# Shaping a minibinder against a bacterial aldo/keto reductase

The target was a bacterial aldo/keto reductase.

Target sequence: ALGLGTWPMKDEEAERAVRAALETGYRLIDTATNYRNETGVGRGVASAGLPREEIVVTTKLPGRHHGYEETLASFEESRRRLDLAYVDLYLIHWPLPRVDKYVDSWRAMIKLRESGLVRSIGVSNFTPEHIERLERETGVLPSVNQIELHPLFPQDELRA

Starting binder: MIRVKKFRNYSQIIFQGEKRATINVKDPHGMLVSTYYINLDMPDILRIVLKHAEGEILKREAAEQ

Folding the sequences together gives this model.
Amino acid sequence: ALGLGTWPMKDEEAERAVRAALETGYRLIDTATNYRNETGVGRGVASAGLPREEIVVTTKLPGRHHGYEETLASFEESRRRLDLAYVDLYLIHWPLPRVDKYVDSWRAMIKLRESGLVRSIGVSNFTPEHIERLERETGVLPSVNQIELHPLFPQDELRA
Amino acid sequence: MIRVKKFRNYSQIIFQGEKRATINVKDPHGMLVSTYYINLDMPDILRIVLKHAEGEILKREAAEQ
């Protein structure tokens, strides 16, 4: 199956593009809170006439929304914009250890999965020590950890 | 099991075991740029992550200018 990335489409364009993509056989739609197009993506998905379970929708928690309540609120806003009962994959993009709120965000992610609002939860750019802390403090390991081995930006120290 | 998928001149090399999978993503120059460590703890998780990785490849292309 084919996937569609929606950056940097606006809502109206995203709606048309998502609908057309699904009509031609695409089954994955990638968006994010920061793309500012989740409402359009949701309308495109709804208009396709496909069973929801055949479509994969993914998004990521932005770094500025780390925290337990912040993550829950950020996801609920995304869900409402998408107008979906659930999303398939939700990731914490960076641990941001100097902010030191990633365990709180992870607890919110676990709550979202347990409630059925997210099918799978994961992280990105977490070190083994970060993963060990998630397991130690919550008992839940991420389904995926994406490691960026050659970062795109010259701010690697800020991300570690 | 090992599979290779290509997307936008990137290669996704998939190592799938019984309980875990790894996806290595190489750029058009053969440089390993990303690795996904996956626990196969739900149906379709590998498919979901592969498609997520396609989105990440597109972002990487945009950043290369």
């Amino acid at each position: 199956a084919l996937g569609l990335g929606t950056w940097p489409m606006k809502d109206e364009e995203a709606e048309r593009a998502v609908r057309a993509a699904l009509e031609t056989g695409y089954r994955l739609i990638d968006t994010a809170t920061n793309y500012r197009n989740e409402t359009g993506v949701g309308r495109g998905v709804a208009s396709a006439g496909l069973p929801r379970e055949e479509i994969v929708v993914t998004t990521k928690l932005p770094g500025r929304h780390h925290g337990y309540e912040e993550t829950l609120a950020s996801f609920e806003e995304s869900r409402r914009r998408l107008d979906l009962a659930y999303v398939d994959l939700y990731l914490i993009h960076w641990p941001l250890p100097r902010v030191d709120k990633y365990v709180d965000s992870w607890r919110a992610m676990i709550k979202l999965r347990e409630s059925g609002l997210v099918r799978s939860i994961g992280v990105s750019n977490f070190t083994p020590e970060h993963i060990e802390r998630l397991e130690r403090e919550t008992g839940v390991l991420p389904s995926v950890n994406q490691i960026e081995l050659h970062p795109l930006f010259p701010q690697d120290e800020l991300r570690a | 099991m090992i599979r290779v998928k290509k997307f936008r001149n990137y290669s996704q090399i998939i190592f799938q075991g019984e309980k875990r999978a790894t996806i290595n993503v190489k750029d058009p120059h053969g440089m390993l740029v990303s690795t996904y460590y996956i626990n196969l703890d739900m149906p379709d998780i590998l498919r979901i992550v592969l498609k997520h990785a396609e989105g990440e490849i597109l972002k990487r292309e945009a950043a290369e200018q």

Every structure here was computed, and every statement about binding was inferred from those models rather than measured.

## The strand and its neighboring loop and helix

Trial 1 was M42R. Once this change was made, the predicted interaction with the target was about the same as in the starting design. In a binder loop, M42 had only grazed target R119 and S120. The arginine donated a hydrogen bond to the backbone of R119, but that brought no clear benefit, and the starting sequence remained the working design.

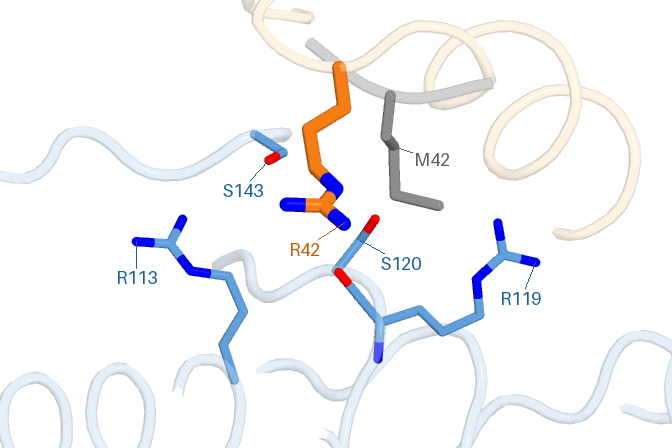
M42R near target R119 and S120, with the old side chain in gray, the new one in orange and target residues in blue. These views use one predicted model apiece and draw its polar contacts as dashes; the text follows the consensus of the predictions, so the two can differ.

Trial 2 was T35I+M42R+K59R. In comparison to the working design, this binder showed a gain in predicted affinity. On the binder's fourth strand, I35 kept the backbone pairing with target I147 and added packing against L149, a natural partner for a nonpolar side chain. R42 again bonded to the backbone of target R119 and packed against that residue despite their like charges.

On the binder's helix, K59 had lain against target Y35, close to the positive charge of target K60. R59 kept Y35, added target W7 and formed a salt bridge with target E148. Elsewhere, binder S34 lost its hydrogen bond to the I147 backbone. Since M42R had done little alone, I suspected the other two changes, but this trial could not separate them. All three entered the working design.

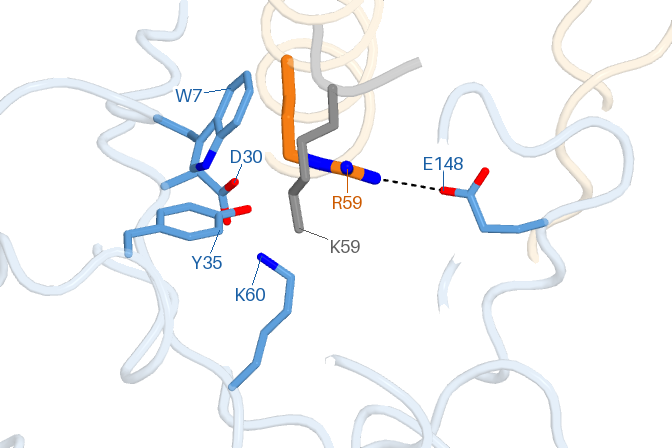
K59R among target W7, Y35, K60 and E148.

Trial 3 was N39D. Owing to this change, the modelled complex weakened. Binder N39, on the same strand as I35, had paired backbone to backbone with target S143 and also hydrogen-bonded to the backbone of P142. D39 kept the pairing and packed on S143, but lost the bond to P142. Aspartate has nearly the shape of asparagine, yet its charged side chain cannot donate a hydrogen bond, which probably made it a poor neighbor for the target's backbone carbonyls. N39 stayed.

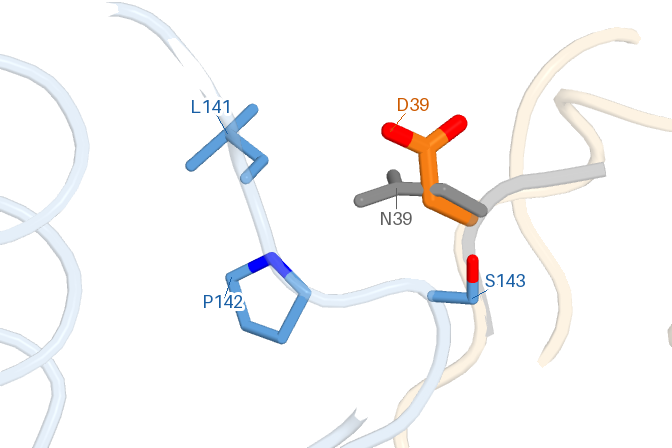
N39D beside target L141, P142 and S143.

Trial 4 was V33F+N39K+I48V. When these changes were introduced, the predicted complex was far weaker, and the binder could no longer be placed with confidence. Binder V33 had paired with the backbone of target L149 and packed on H150, while N39 held the other end of the paired stretch. On the helix, I48 had rested on target V56 and L89. Added bulk, a new charge or a shorter helix side chain might each have hurt, so I could blame none individually. None was kept.

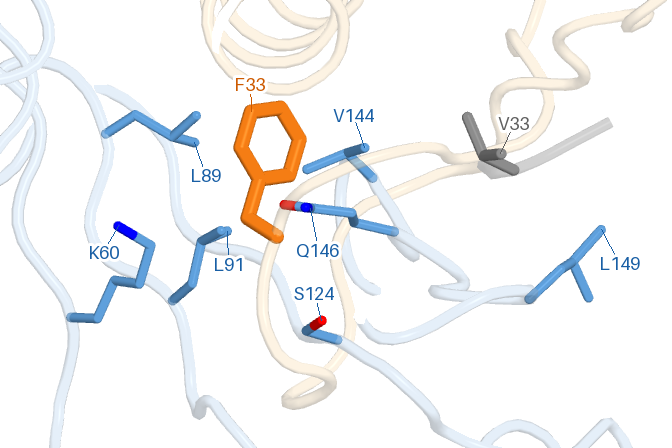
V33F near target Q146 and L149, with the variant overlaid on the earlier design's pose.

Trial 5 was I38N+I45P+A63D. Following these changes, the binder was expected to bind far more weakly, and its position became uncertain. Binder I38 had only brushed target S143 and V144, whereas I45 packed on S143 and A63 on F153. Proline can distort a helix, and the other two changes put polar groups in place of nonpolar ones. Either the fold or the interface could have suffered, and the working design stood.

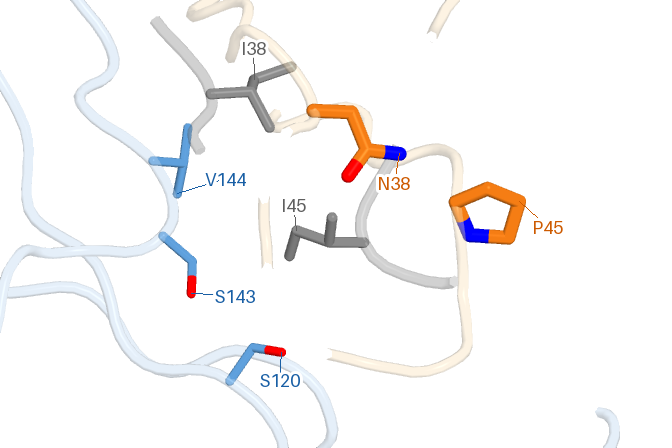
I38N and I45P near target S143 and V144, with the variant overlaid on the earlier design's pose.

Trial 6 was E54W. The binder with this change was predicted to underperform the working design. From the helix, E54 had made only glancing contact with target A1, L2 and G3, and the much larger tryptophan did no more. Binder F7 gained packing on target L2, while binder E56 lost a hydrogen bond to target Q146. That hinted at a small shift in the helix, though the contacts offered no firm explanation. E54 was retained.

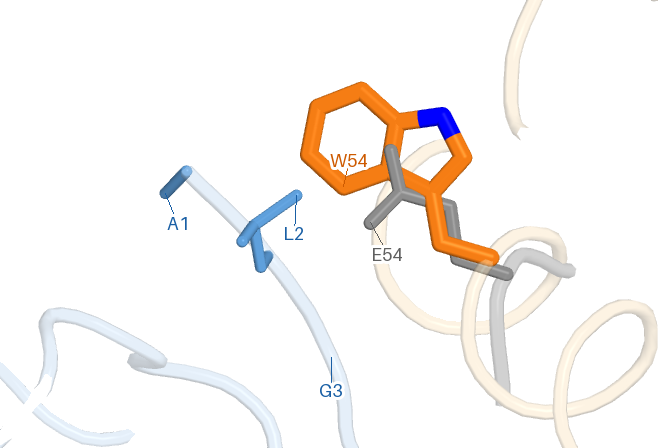
E54W beside target A1, L2 and G3.

Trial 7 was D44S+R47H+A63P. Once these changes were made, the predicted interaction was severely undermined, leaving no reliable bound arrangement. Binder D44, in the loop before the helix, had formed a salt bridge with target R119, which serine could not reproduce. R47 had scarcely reached target V56, and A63 had packed on F153. As in trial 5, a proline had entered the helix and A63 had been replaced, but neither effect was isolated. The set was dropped.

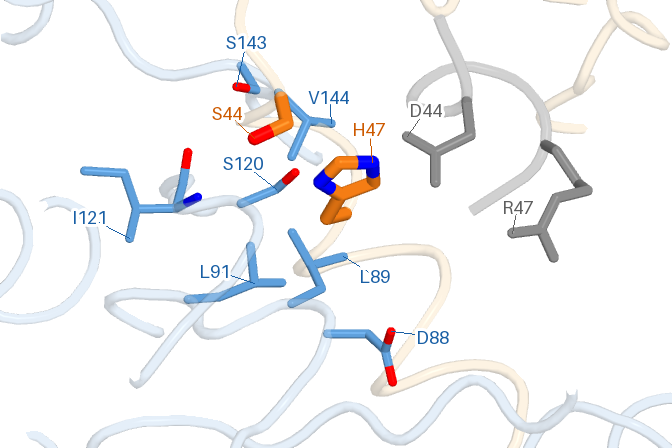
D44S and R47H near target D88, L89 and S120, with the variant overlaid on the earlier design's pose.

## The face of the strand and the loop beyond

Trial 8 was Y36M. In comparison to the working design, this binder showed a loss of computed affinity. Binder Y36 had lain across target V144 and Q146, neighbors on one face of a target strand. Methionine kept only Q146. Binder S34 regained its bond to the I147 backbone and H52 picked up target T58, while binder E56 traded its hydrogen bond with Q146 for simple packing. I inferred that a broad, rigid ring covered this surface better than a slim, flexible chain. Y36 stayed.

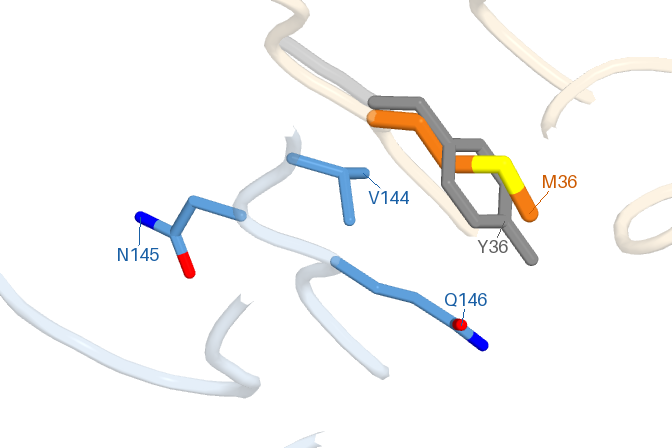
Y36M over target V144, N145 and Q146.

Trial 9 was N39W. Owing to this single change, the modelled complex weakened sharply, with no dependable placement of the binder. The bulky indole probably could not fit where asparagine had nestled against the backbone of target P142 and S143. Together with N39D and the set containing N39K, this suggested a site that needed something both compact and uncharged. The change was discarded.

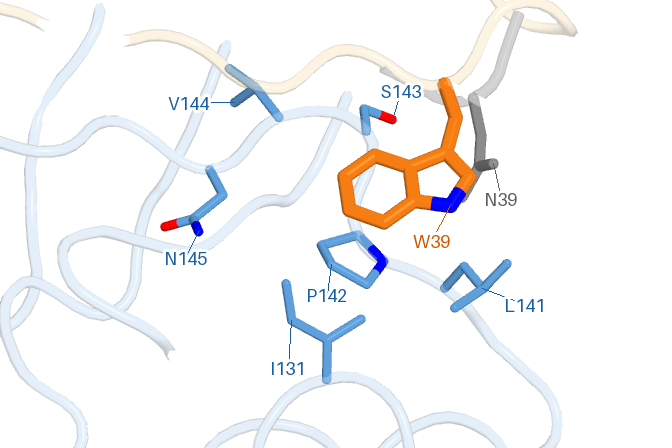
N39W near target P142 and S143, with the variant overlaid on the earlier design's pose.

Trial 10 was R42Q. When it was introduced, the predicted complex was essentially no different. Glutamine gave up the packing and hydrogen bond with target R119, escaped its like charge, and bonded to S120 instead. Binder S34 recovered its bond to the I147 backbone, while I48 lost target V56 and R59 lost the salt bridge to E148. With methionine, arginine and glutamine performing alike in their respective comparisons, position 42 looked permissive. The working design kept R42.

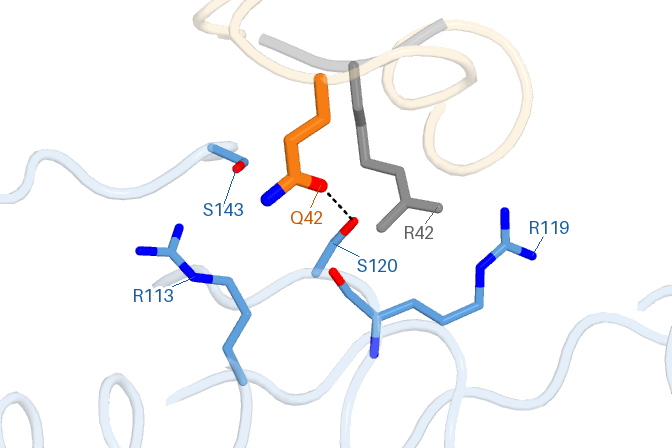
R42Q near target R119 and S120.

## The helix and its surroundings

Trial 11 was K51L. Following this change, the binder was predicted to bind far more strongly. Binder K51 had packed on target A1 and L28 and hydrogen-bonded to the A1 backbone. Leucine surrendered that bond but kept both packing partners and extended to L2 and G3, while binder E54 also settled against L2. This patch was largely nonpolar, so covering it with leucine was probably more favorable than holding a charge there. The gain came even though binder D44 lost its salt bridge with target R119. L51 joined the working design.

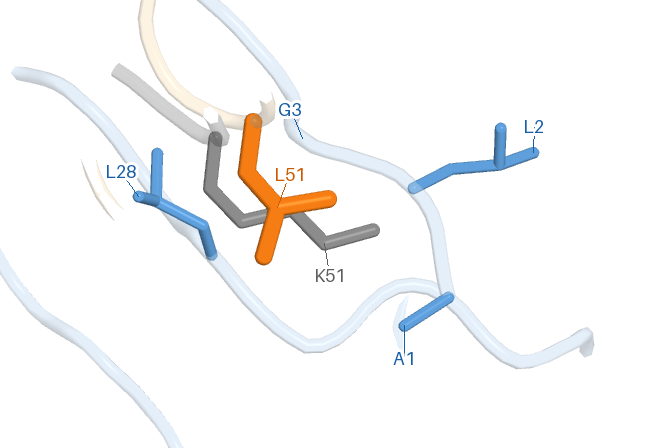
K51L against target A1, L2, G3 and L28.

Trial 12 was R59K. The binder with this change roughly matched the working design in predicted affinity. By then, binder R59 was packing only on target W7. Lysine kept W7, added target G5 and Y35, hydrogen-bonded to Y35 and formed a salt bridge with D30, but also approached the like charge of target K60. A richer set of contacts thus brought no clear advantage, which also cast doubt on K59R as the source of the gain in trial 2. R59 stayed.

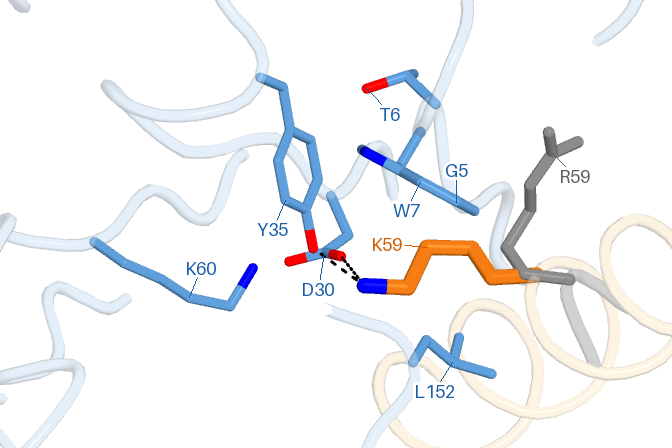
R59K among target W7, D30, Y35 and K60.

Trial 13 was E18R. Once it was made, the modelled interaction was preserved at about the level of the working design. This binder loop position had no persistent contact with the target as either residue, which plausibly explained why even a charge reversal mattered so little. The change was not adopted.

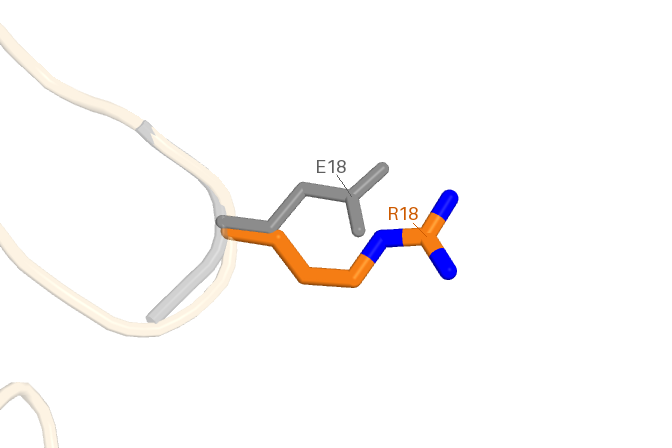
E18R, with no target residue close enough to be drawn.

## Where strand and helix meet the target's sheet

Trial 14 was Y36L+N39W+I48M. In comparison to the working design, this binder showed a large loss of predicted affinity and had no well-defined position on the target. Binder Y36 had been packing on target V144 and Q146 and hydrogen-bonding to Q146, N39 had paired with and packed on S143, and I48 had touched V56. N39W alone had produced a similar result on an earlier design, so it could have sufficed here, and I learned little about the other two changes. None was carried forward.

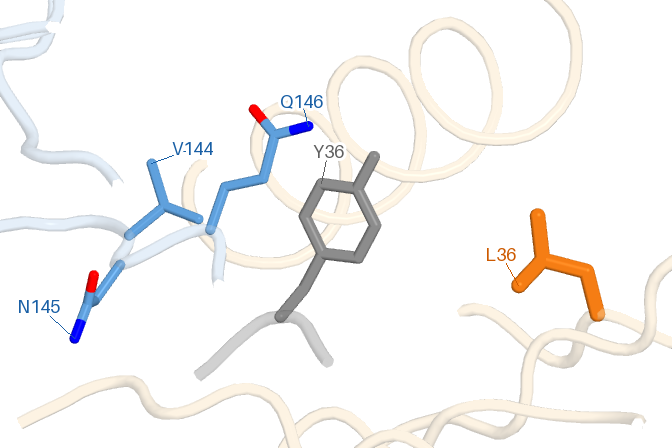
Y36L near target V144, N145 and Q146, with the variant overlaid on the earlier design's pose.

Trial 15 was V49L. Owing to this change, the predicted complex strengthened. Both valine and leucine packed from the binder's helix onto target V144, so the contacts alone did not explain the gain. The longer leucine may have filled that space more snugly, and it also generally suits a helix better than the beta-branched valine. L49 entered the working design.

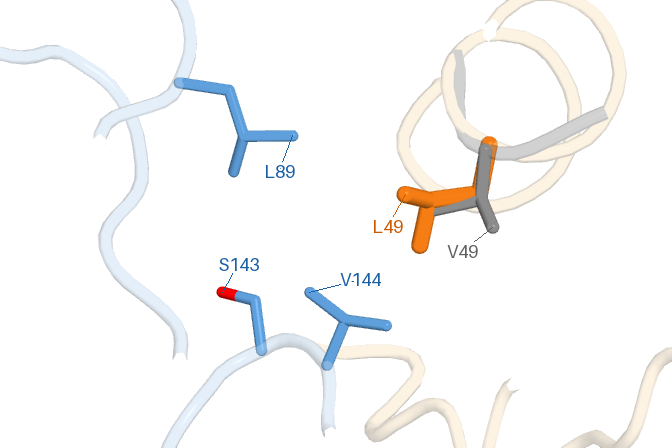
V49L near target L89, S143 and V144.

Trial 16 was I35T+L51D+R59K. When these changes were introduced, the modelled complex was far weaker. Binder T35 kept its backbone pairing with target I147 but lost the packing on L149. D51 still touched target A1 and L28, but lost L2 and returned a charge to that nonpolar patch. K59 kept target W7 and hydrogen-bonded to target Y35. Since R59K alone had been neutral, the lost nonpolar packing at 35 and 51 seemed the likelier cause, though I could not divide it between them. The working design was unchanged.

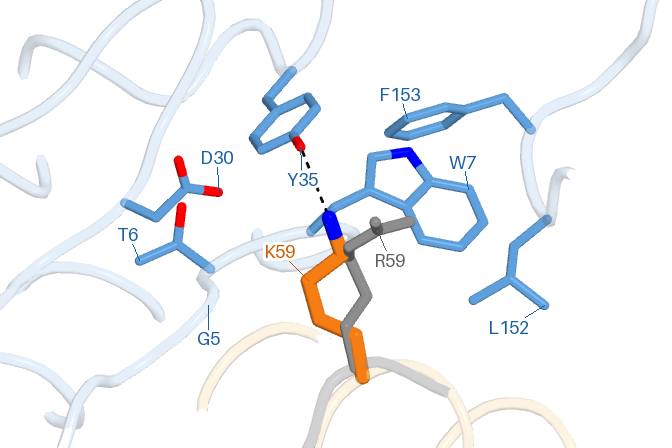
R59K near target W7, D30 and Y35.

## The interface as a whole

The best design was the one from trial 15, carrying T35I+M42R+V49L+K51L+K59R. Its interface was confidently modelled, and its predicted binding was far better than at the start.

Final binder: MIRVKKFRNYSQIIFQGEKRATINVKDPHGMLVSIYYINLDRPDILRILLLHAEGEILRREAAEQ

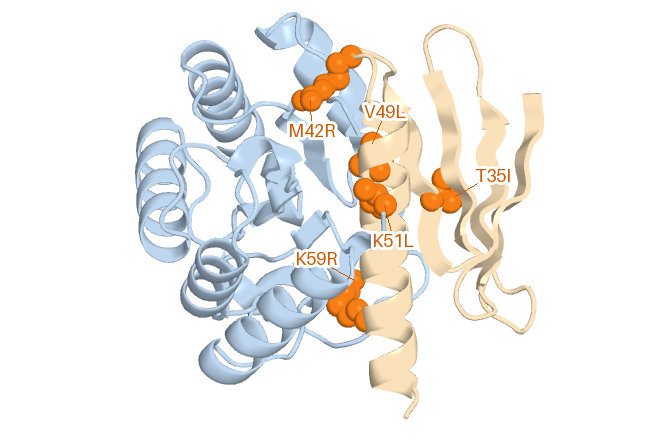
The whole final complex, with the target in pale blue, the binder in pale orange and the side chains that differ from the start as orange spheres.

So what did this target want? The predictions favored a binder strand running along target S143 to H150, held by backbone hydrogen bonds from positions 33, 35, 37 and 39. They favored an aromatic ring at binder position 36, over target V144 and Q146, and a compact, neutral asparagine at 39. Isoleucine at 35 added packing on target L149, although its benefit was never isolated.

On the binder's helix, the predictions favored leucine at 51, against target A1, L2 and L28, and leucine at 49, against V144. These were the clearest individual gains. Position 59 accepted either long, basic side chain beside target W7, and loop positions 18 and 42 tolerated the changes tried.

The predictions argued against bulk or charge at 39, methionine at 36, tryptophan at 54 and a charged residue at 51. Helix prolines also looked risky, though they appeared only in combinations. Overall, the models favored an undisturbed strand pairing backed by well-fitted nonpolar side chains, while extra hydrogen bonds and salt bridges at the margins earned little.